# Fitting a minibinder to a Pseudomonas dioxygenase domain

The surface this binder covers is mostly greasy: a helical stretch rich in leucine and valine, and beside it a set of strands with an exposed backbone edge. It belongs to an Fe2OG dioxygenase domain-containing protein from Pseudomonas oleovorans. All structures and outcomes here are computed, and none is measured at the bench.

Target: MPRRILFNNVINPLTRVLYQLEQTKMSSIQFAQYTPENTARGNWHHDRDSDITVVVALSDFHKGGGTLVKPQGLGEPFEVPQLPVGHAMLFQGSRTLHKGLEVTEGARNLLVFWSELK

Starting binder, 68 residues: MIKEKIREQAKKNGVKLLSIKDKSEDILEIKFIIKNQEVVAKGYYVGDEIFVDTIASKLLEKLAKEVN

This is the structural model for those sequences.
């Protein structure tokens, strides 16, 4: 299955290298679709059951739907804009405050990998 | 610093590191070879914390096509 291959060959090695983390285990993989009618209005949050969160862009013809990120420390919040299809964000979802922005037009399709440290 | 930590961790984990470059004041671009594919990670960093806002690889592109 390509999703597990991606986790083992890309996500997990990057986690070890970028964050000095010893073990990660994939908790779940979720497809999500947001539209103006069903877009979540997120508050600033940490992910409850994911230490390393990866969000793969599956579409790029919507409007809105970026991600605001508040880095730890003294950094200013910034926006991750729409990524090209097949590109992904990777961050410590349990430690870095973030929120999804409203989708105002079209549909934003995502594949989300949730993973936990061991 | 963060670049030195990344180099050490890549070596420790047997990940081939092709380059680490500052793209701007607070943005790194890092290229790896992982399981015979190039993986490009770009991210914003503050101190030793990095937020990767872009990962590109052929496996990700293939996955996106198969899911769509």
């Amino acid at each position: 299955m390509p999703r597990r291959i991606l986790f083992n060959n890309v996500i997990n090695p990057l986690t070890r290298v970028l964050y000095q983390l010893e073990q990660t285990k994939m908790s779940s993989i979720q497809f999500a679709q947001y539209t103006p009618e069903n877009t979540a209005r997120g508050n600033w949050h940490h992910d409850r059951d994911s230490d390393i969160t990866v969000v793969v862009a599956l579409s790029d013809f919507h409007k809105g739907g970026g991600t605001l990120v508040k880095p730890q420390g003294l950094g200013e919040p910034f926006e991750v804009p729409q990524l090209p299809v097949g590109h992904a964000m990777l961050f410590q979802g349990s430690r870095t405050l973030h929120k999804g922005l409203e989708v105002t037009e079209g549909a934003r399709n995502l594949l989300v990998f949730w993973s936990e440290l061991k | 610093m963060i670049k030195e930590k990344i180099r050490e961790q890549a070596k420790k984990n047997g990940v081939k590191l092709l380059s680490i470059k500052d793209k701007s004041e607070d943005i790194l671009e890092i290229k790896f070879i992982i399981k015979n594919q190039e993986v490009v990670a770009k991210g914003y960093y503050v101190g030793d914390e990095i937020f990767v806002d872009t990962i590109a690889s052929k496996l990700l592109e293939k996955l996106a096509k198969e899911v769509n």

The binder's helix 1 and strand 2 face the target's helical stretch, strand 4 pairs with the backbone at target A88 and L90, and helix 2 lies by target L6 and L58. In each round, a script makes swaps in the parent, the best design so far. Swapped residues are always the binder's.

## The helices and the sheet beside them

### Round 1: What do V15I and L59D do?

V15, in a loop, rests against target V17, and L59 in helix 2 against target I5.

Result: Predicted binding is greatly improved, and this design becomes the parent. I15 only grazes target P13 and V17, D59 meets target M1, and binder F32, A41 and V52 all gain contact with target L18. Closer packing around L18 may explain the gain, but neither swap can be credited alone.

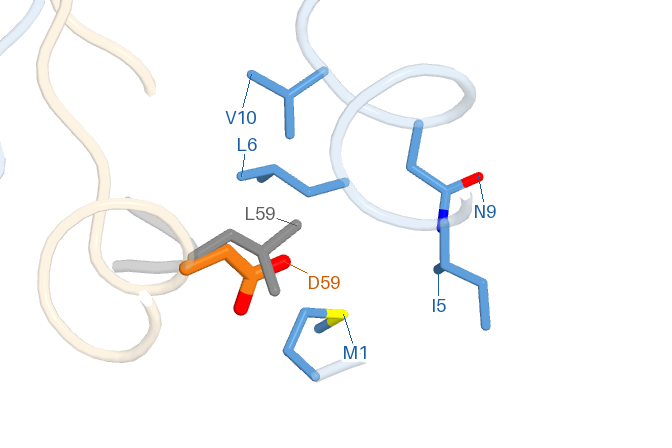
L59D near target M1, I5 and L6, with the old side chain gray, the new one orange and target residues blue. These views use one predicted model apiece and draw its polar contacts as dashes; the text goes by what most predictions agree on, which may be fewer bonds.

### Round 2: How do I50V and D53G fare?

Both are in strand 4, where I50 brushes target L18 and Y19 and D53 lies against target V80.

Result: Predicted binding is reduced. V50 meets target Q92, and G53 makes a backbone hydrogen bond with target L90 but leaves V80. Binder I6, F32 and A41 lose target L18. Glycine may also loosen the strand.

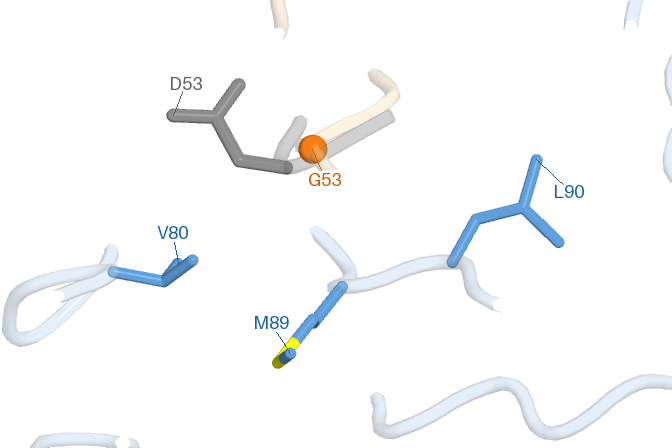
D53G with target V80, M89 and L90.

### Round 3: What about A10G and A64T?

A10 in helix 1 skims target V17, while A64 in helix 2 sits lightly by target A57, L58, V85 and G86.

Result: The pair reduces predicted binding. G10 still skims V17 and T64 presses on G86, but packing around target L18 thins. Both new residues suit helices less well than alanine, a possible cause.

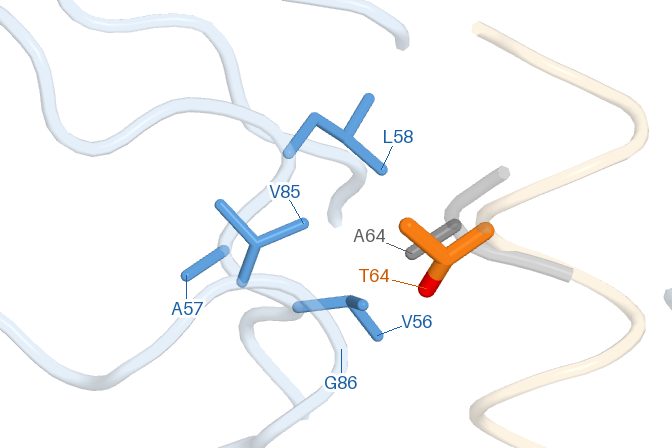
A64T beside target A57, L58, V85 and G86.

### Round 4: What follows from N13D and I34L?

N13 in helix 1 hydrogen-bonds to target R16, and I34 in strand 2 covers target P13 and L14.

Result: Predicted binding is reduced here. D13 forms a salt bridge with R16 and L34 keeps the same partners, yet binder F32 and A41 lose target L18. An exposed charge pair may be too little compensation for that packing.

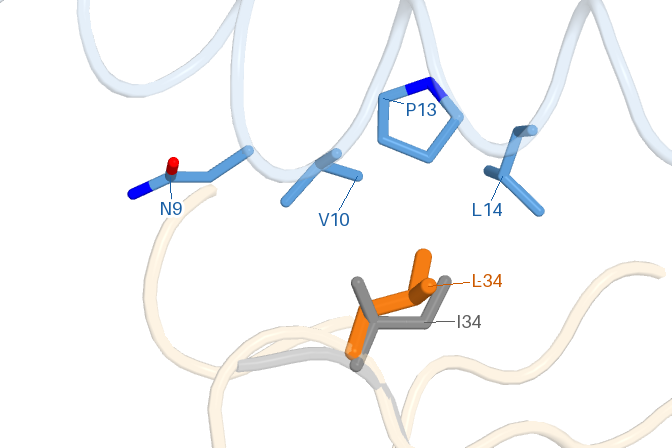
I34L against target P13 and L14.

### Round 5: Where do Q9K and L63I lead?

Q9 in helix 1 lies along target V17 and Q20. L63 in helix 2 nestles among target L6, L111 and F113.

Result: There is a large reduction in predicted binding. K9 loses Q20, and I63 touches target R3 and L6 but neither L111 nor F113. Isoleucine branches close to the backbone, which probably fits this hydrophobic patch less well.

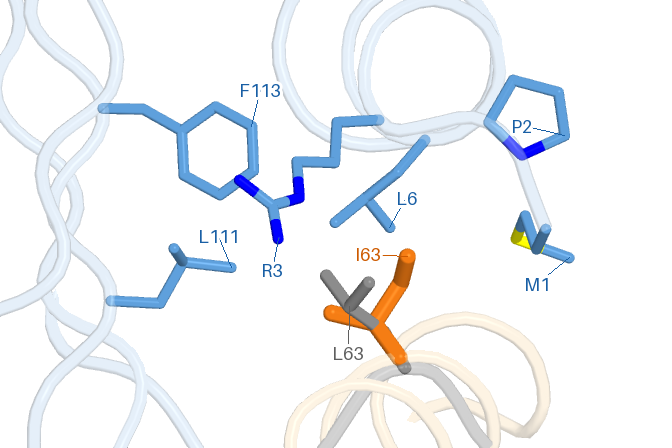
L63I among target R3, L6, L111 and F113.

## The aromatic contacts and the strand edge

### Round 6: What happens with F32M and N68F?

F32 in strand 2 spans target L14, V17 and L18. N68, the binder's last residue, grazes target L58.

Result: Predicted binding is sharply reduced. F68 settles against target L58 and S59, but M32 retains only L14. A flexible methionine seems a poor substitute for a broad ring across the target helix.

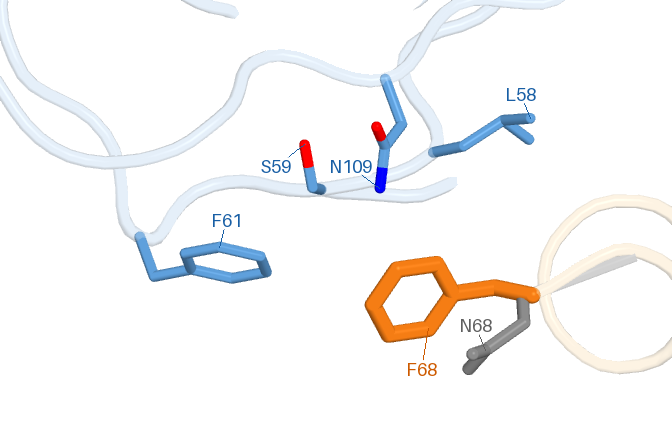
N68F near target L58 and S59.

### Round 7: How does the binder take Y44D and I50L?

Y44 in strand 3 leans on target F78, and I50 is in slight contact with target L18 and Y19.

Result: These swaps reduce predicted binding. D44 hardly reaches F78, and L50 only brushes Y19. Replacing a ring with a small charged group likely costs useful aromatic packing, though I50L may contribute.

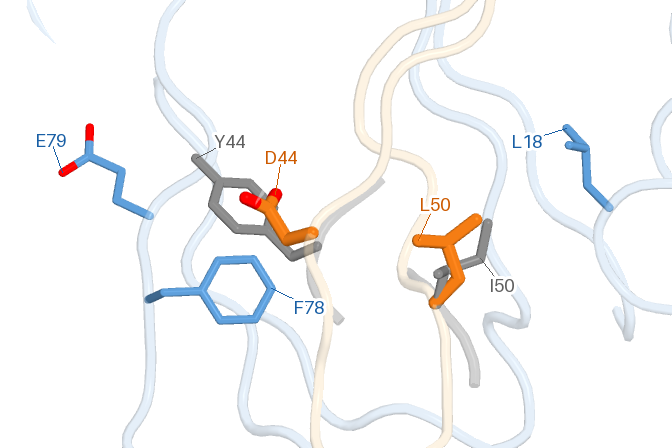
Y44D and I50L with target L18, F78 and E79.

### Round 8: What if N13D is paired with F32M?

In the parent, N13 hydrogen-bonds to target R16 and F32 covers target L14, V17 and L18.

Result: Predicted binding ends up reduced. The salt bridge to R16 returns, and M32 again keeps only L14. Binder A41 and V52 also lose L18, suggesting that the ring helps organize its neighbors.

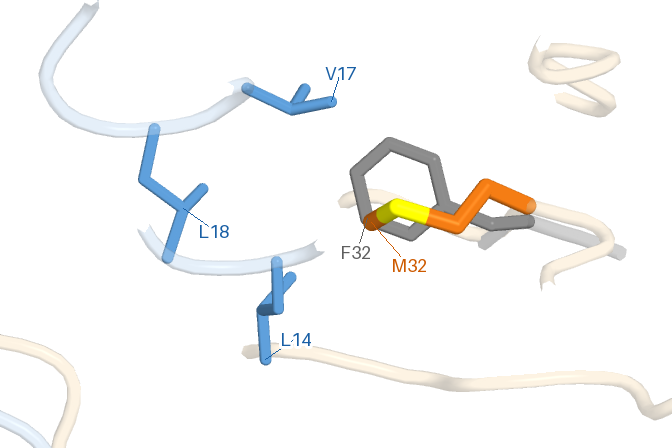
F32M facing target L14, V17 and L18.

### Round 9: What comes of D53S and A56V?

Along strand 4, binder D53 touches target V80 and binder A56 touches target H87.

Result: Predicted binding is improved, and both swaps pass into the new parent. Each keeps its partner, while binder T54 loses H87, so the contacts alone do not explain the gain. Serine may suit V80 by removing a charge while, unlike glycine, keeping a side chain. Valine also favors strands.

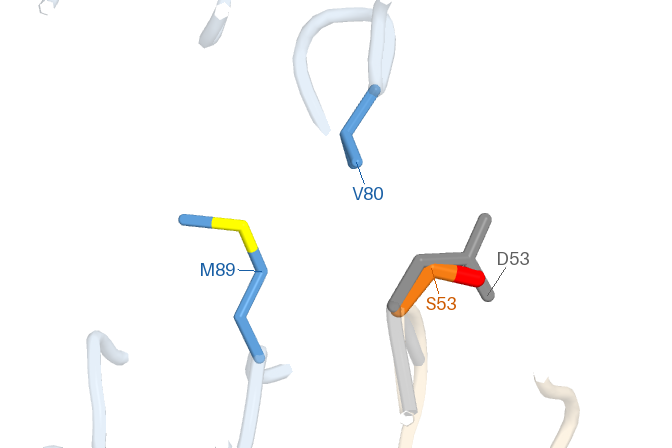
D53S beside target V80 and M89.

## Helix 2 and the hydrophobic patches

### Round 10: What is the effect of L63E and A64P?

L63 contacts target L6, L111 and F113, and A64 sits lightly near target L58, V85 and G86.

Result: Predicted binding is heavily reduced. E63 gains a salt bridge with target R3 but loses F113, while P64 fits closer against L58, V85 and G86. A charge in a greasy patch and a proline in a helix could each outweigh those gains.

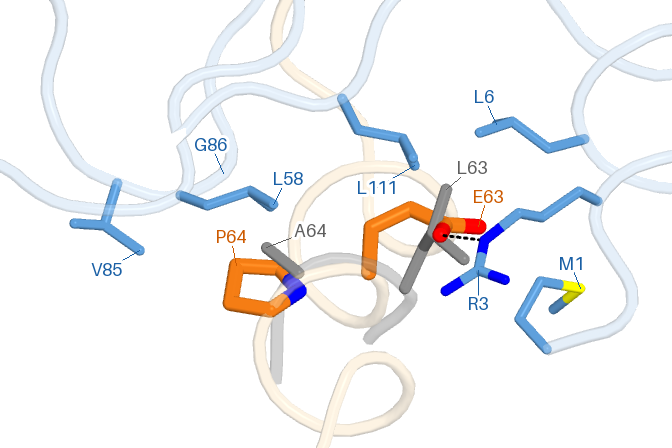
L63E and A64P with target R3, L6, L58, V85, G86 and L111.

### Round 11: How do V46I and L63I play out?

V46 in strand 3 touches target P71 and F78, and L63 sits against target L6, L111 and F113.

Result: The change reduces predicted binding. I46 keeps its partners, but I63 again gives up L111 and F113, and binder V52 loses target L18 and Y19. The repeat suggests that shape matters at position 63 as well as hydrophobicity.

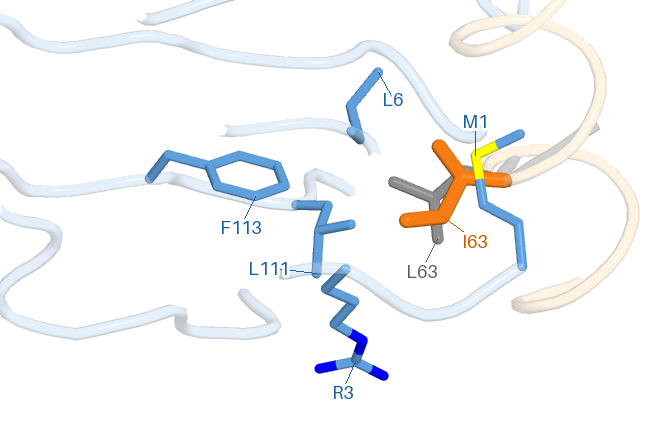
L63I near target R3, L6, L111 and F113.

### Round 12: What do Q37F and I55V bring?

Q37 in strand 3 just reaches target V10. I55 in strand 4 contacts target L14, A88 and L90, with a backbone hydrogen bond to A88.

Result: Predicted binding is essentially unchanged, and the parent stays. F37 finds no lasting partner. V55 has less packing but keeps L14 and the backbone bond, which may be enough.

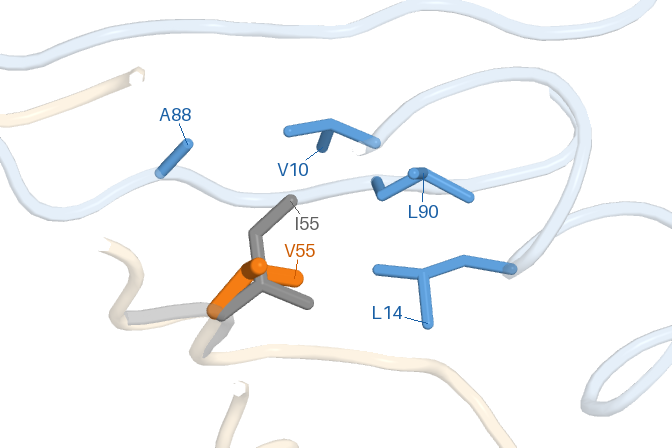
I55V with target L14, A88 and L90.

### Round 13: What about Q9E and F32Y?

Q9 rests on target V17 and Q20, and F32 on target L14, V17 and L18.

Result: Together they reduce predicted binding. E9 keeps its partners. Y32 hydrogen-bonds to the backbone of target N9 and V10 and lies over P13 and L14, leaving V17 and L18. The hydroxyl appears to draw the ring away from its hydrophobic seat.

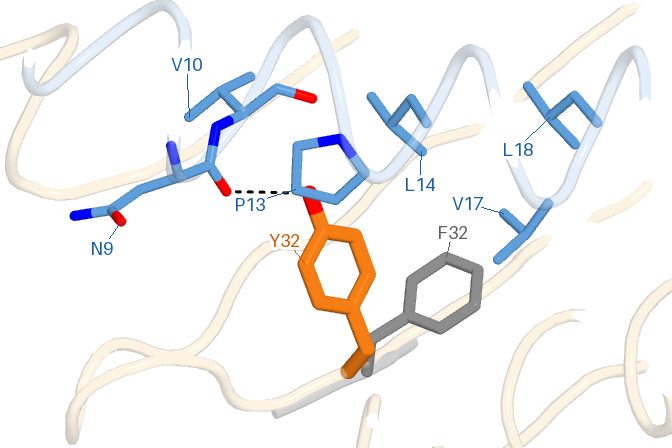
F32Y with target N9, V10, P13, L14, V17 and L18.

### Round 14: How do E66L and N68Y compare with the parent?

In this parent, E66 in helix 2 touches target M1 and N68 touches target L58, each hydrogen-bonding to its partner's backbone.

Result: Predicted binding is reduced by the pair. L66 merely grazes target P2, Y68 rests on L58, and both hydrogen bonds vanish. Small or flexible polar groups probably suit this exposed backbone better.

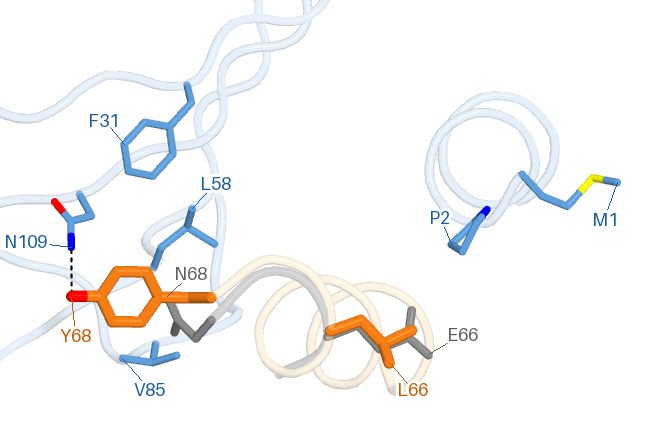
N68Y and E66L near target M1, P2 and L58.

## The sheet face and its flanks

### Round 15: What happens when F32R joins I55V?

F32 covers target L14, V17 and L18, beside I55 on target L14, A88 and L90.

Result: Predicted binding is strongly reduced. R32 makes only glancing contact with target P13 and L14, while V55 behaves as in round 12. Since I55V was tolerated there, the charged arginine on a greasy surface is the likelier cause.

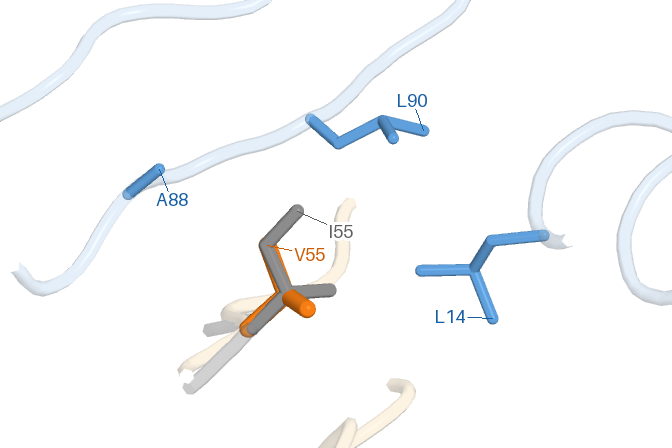
I55V by target L14, A88 and L90.

### Round 16: Where do F51I and L60Y leave the design?

F51 in strand 4 sits among target V69, F78, F91 and T96. L60 in helix 2 touches target L6 and V56.

Result: A steep reduction in predicted binding follows. I51 reaches only target P71 and F78, and Y60 trades target V56 for V10 and A88. Isoleucine probably underfills one site, while tyrosine may crowd the other.

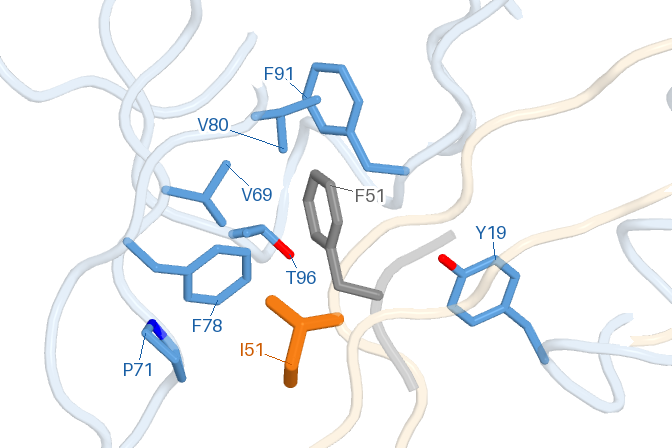
F51I among target V69, P71, F78, F91 and T96.

### Round 17: What do V39E and I55R do?

V39 in strand 3 and I55 both touch target L14, and I55 also meets target A88 and L90.

Result: Predicted binding is greatly reduced, and the binder shifts on the target. E39 has no stable contact, while R55 turns to target H87 and loses the backbone bond with A88. Burying charges around L14 is likely too costly.

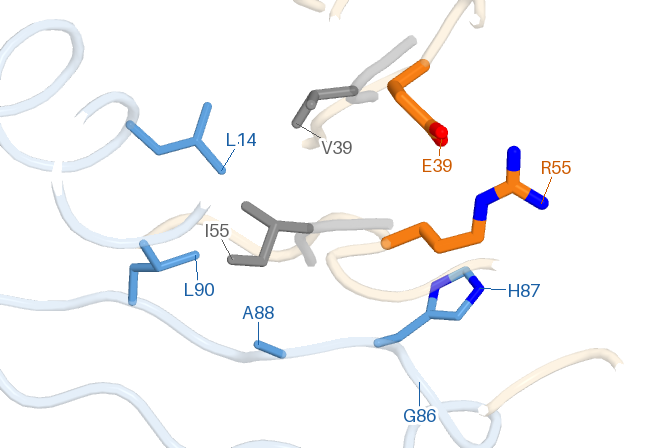
I55R and V39E with target L14, H87, A88 and L90.

### Round 18: How do E49F and L60Y fare?

E49 in strand 4 forms a salt bridge with target R95, and L60 lies against target L6 and V56.

Result: Predicted binding is reduced by a wide margin. F49 loses the bridge and only skims target Q72 and T96. Y60 adds target V10 and I11, but binder F32 and V52 lose target L18. The lost charge pair, the bulkier ring or both may be responsible.

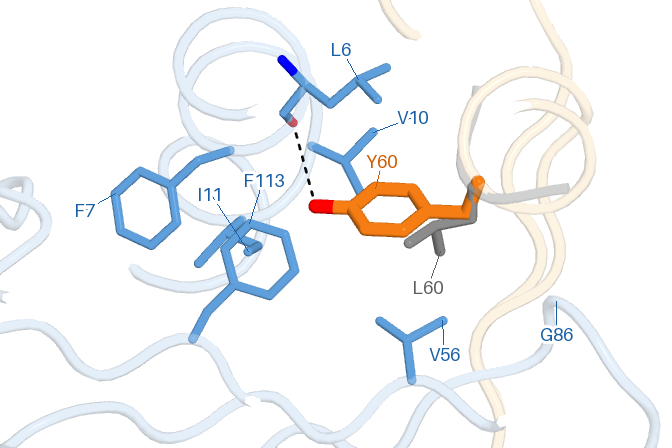
L60Y with target L6, V10, I11 and V56.

## What this target wants

The best design comes from round 9 and carries V15I, D53S, A56V and L59D. Its predicted binding is greatly improved over the start, and its modelled interface is confident.

Final binder: MIKEKIREQAKKNGIKLLSIKDKSEDILEIKFIIKNQEVVAKGYYVGDEIFVSTIVSKDLEKLAKEVN

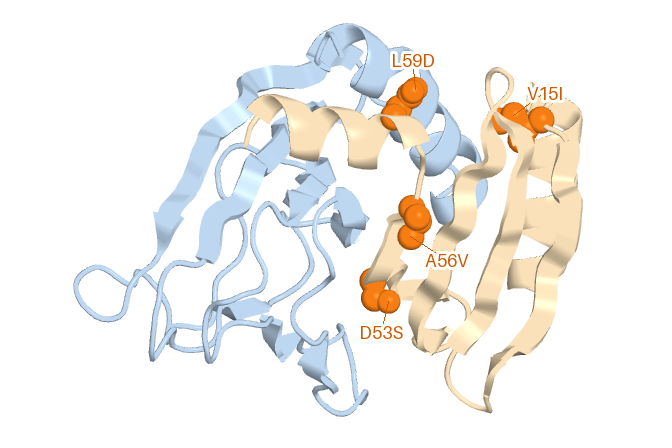
The whole final complex, with the target pale blue, the binder pale orange and side chains that differ from the start as orange spheres.

The predictions favor a hydrophobic center: binder F32 across target L14, V17 and L18, supported by I34, V39, V52 and isoleucine or valine at 55. Strand 4 should keep its backbone pairing with target A88 and L90. They also favor aromatic rings at binder 44 and 51 near target F78, and leucines at 60 and 63 against target L6, with L63 reaching target L111 and F113.

At the rim, the favored design has polar binder residues: E49 for target R95, N13 for target R16, and E66 and N68 for exposed backbone. Its four swaps arrived in pairs, so their separate worth is unknown.

The predictions argue against charges at binder 32, 39, 55 or 63, tyrosine at 32 or 60, and glycine or proline within helices and strands. Above all, they disfavor buying a new salt bridge or hydrogen bond at the price of packing around target L14 and L18.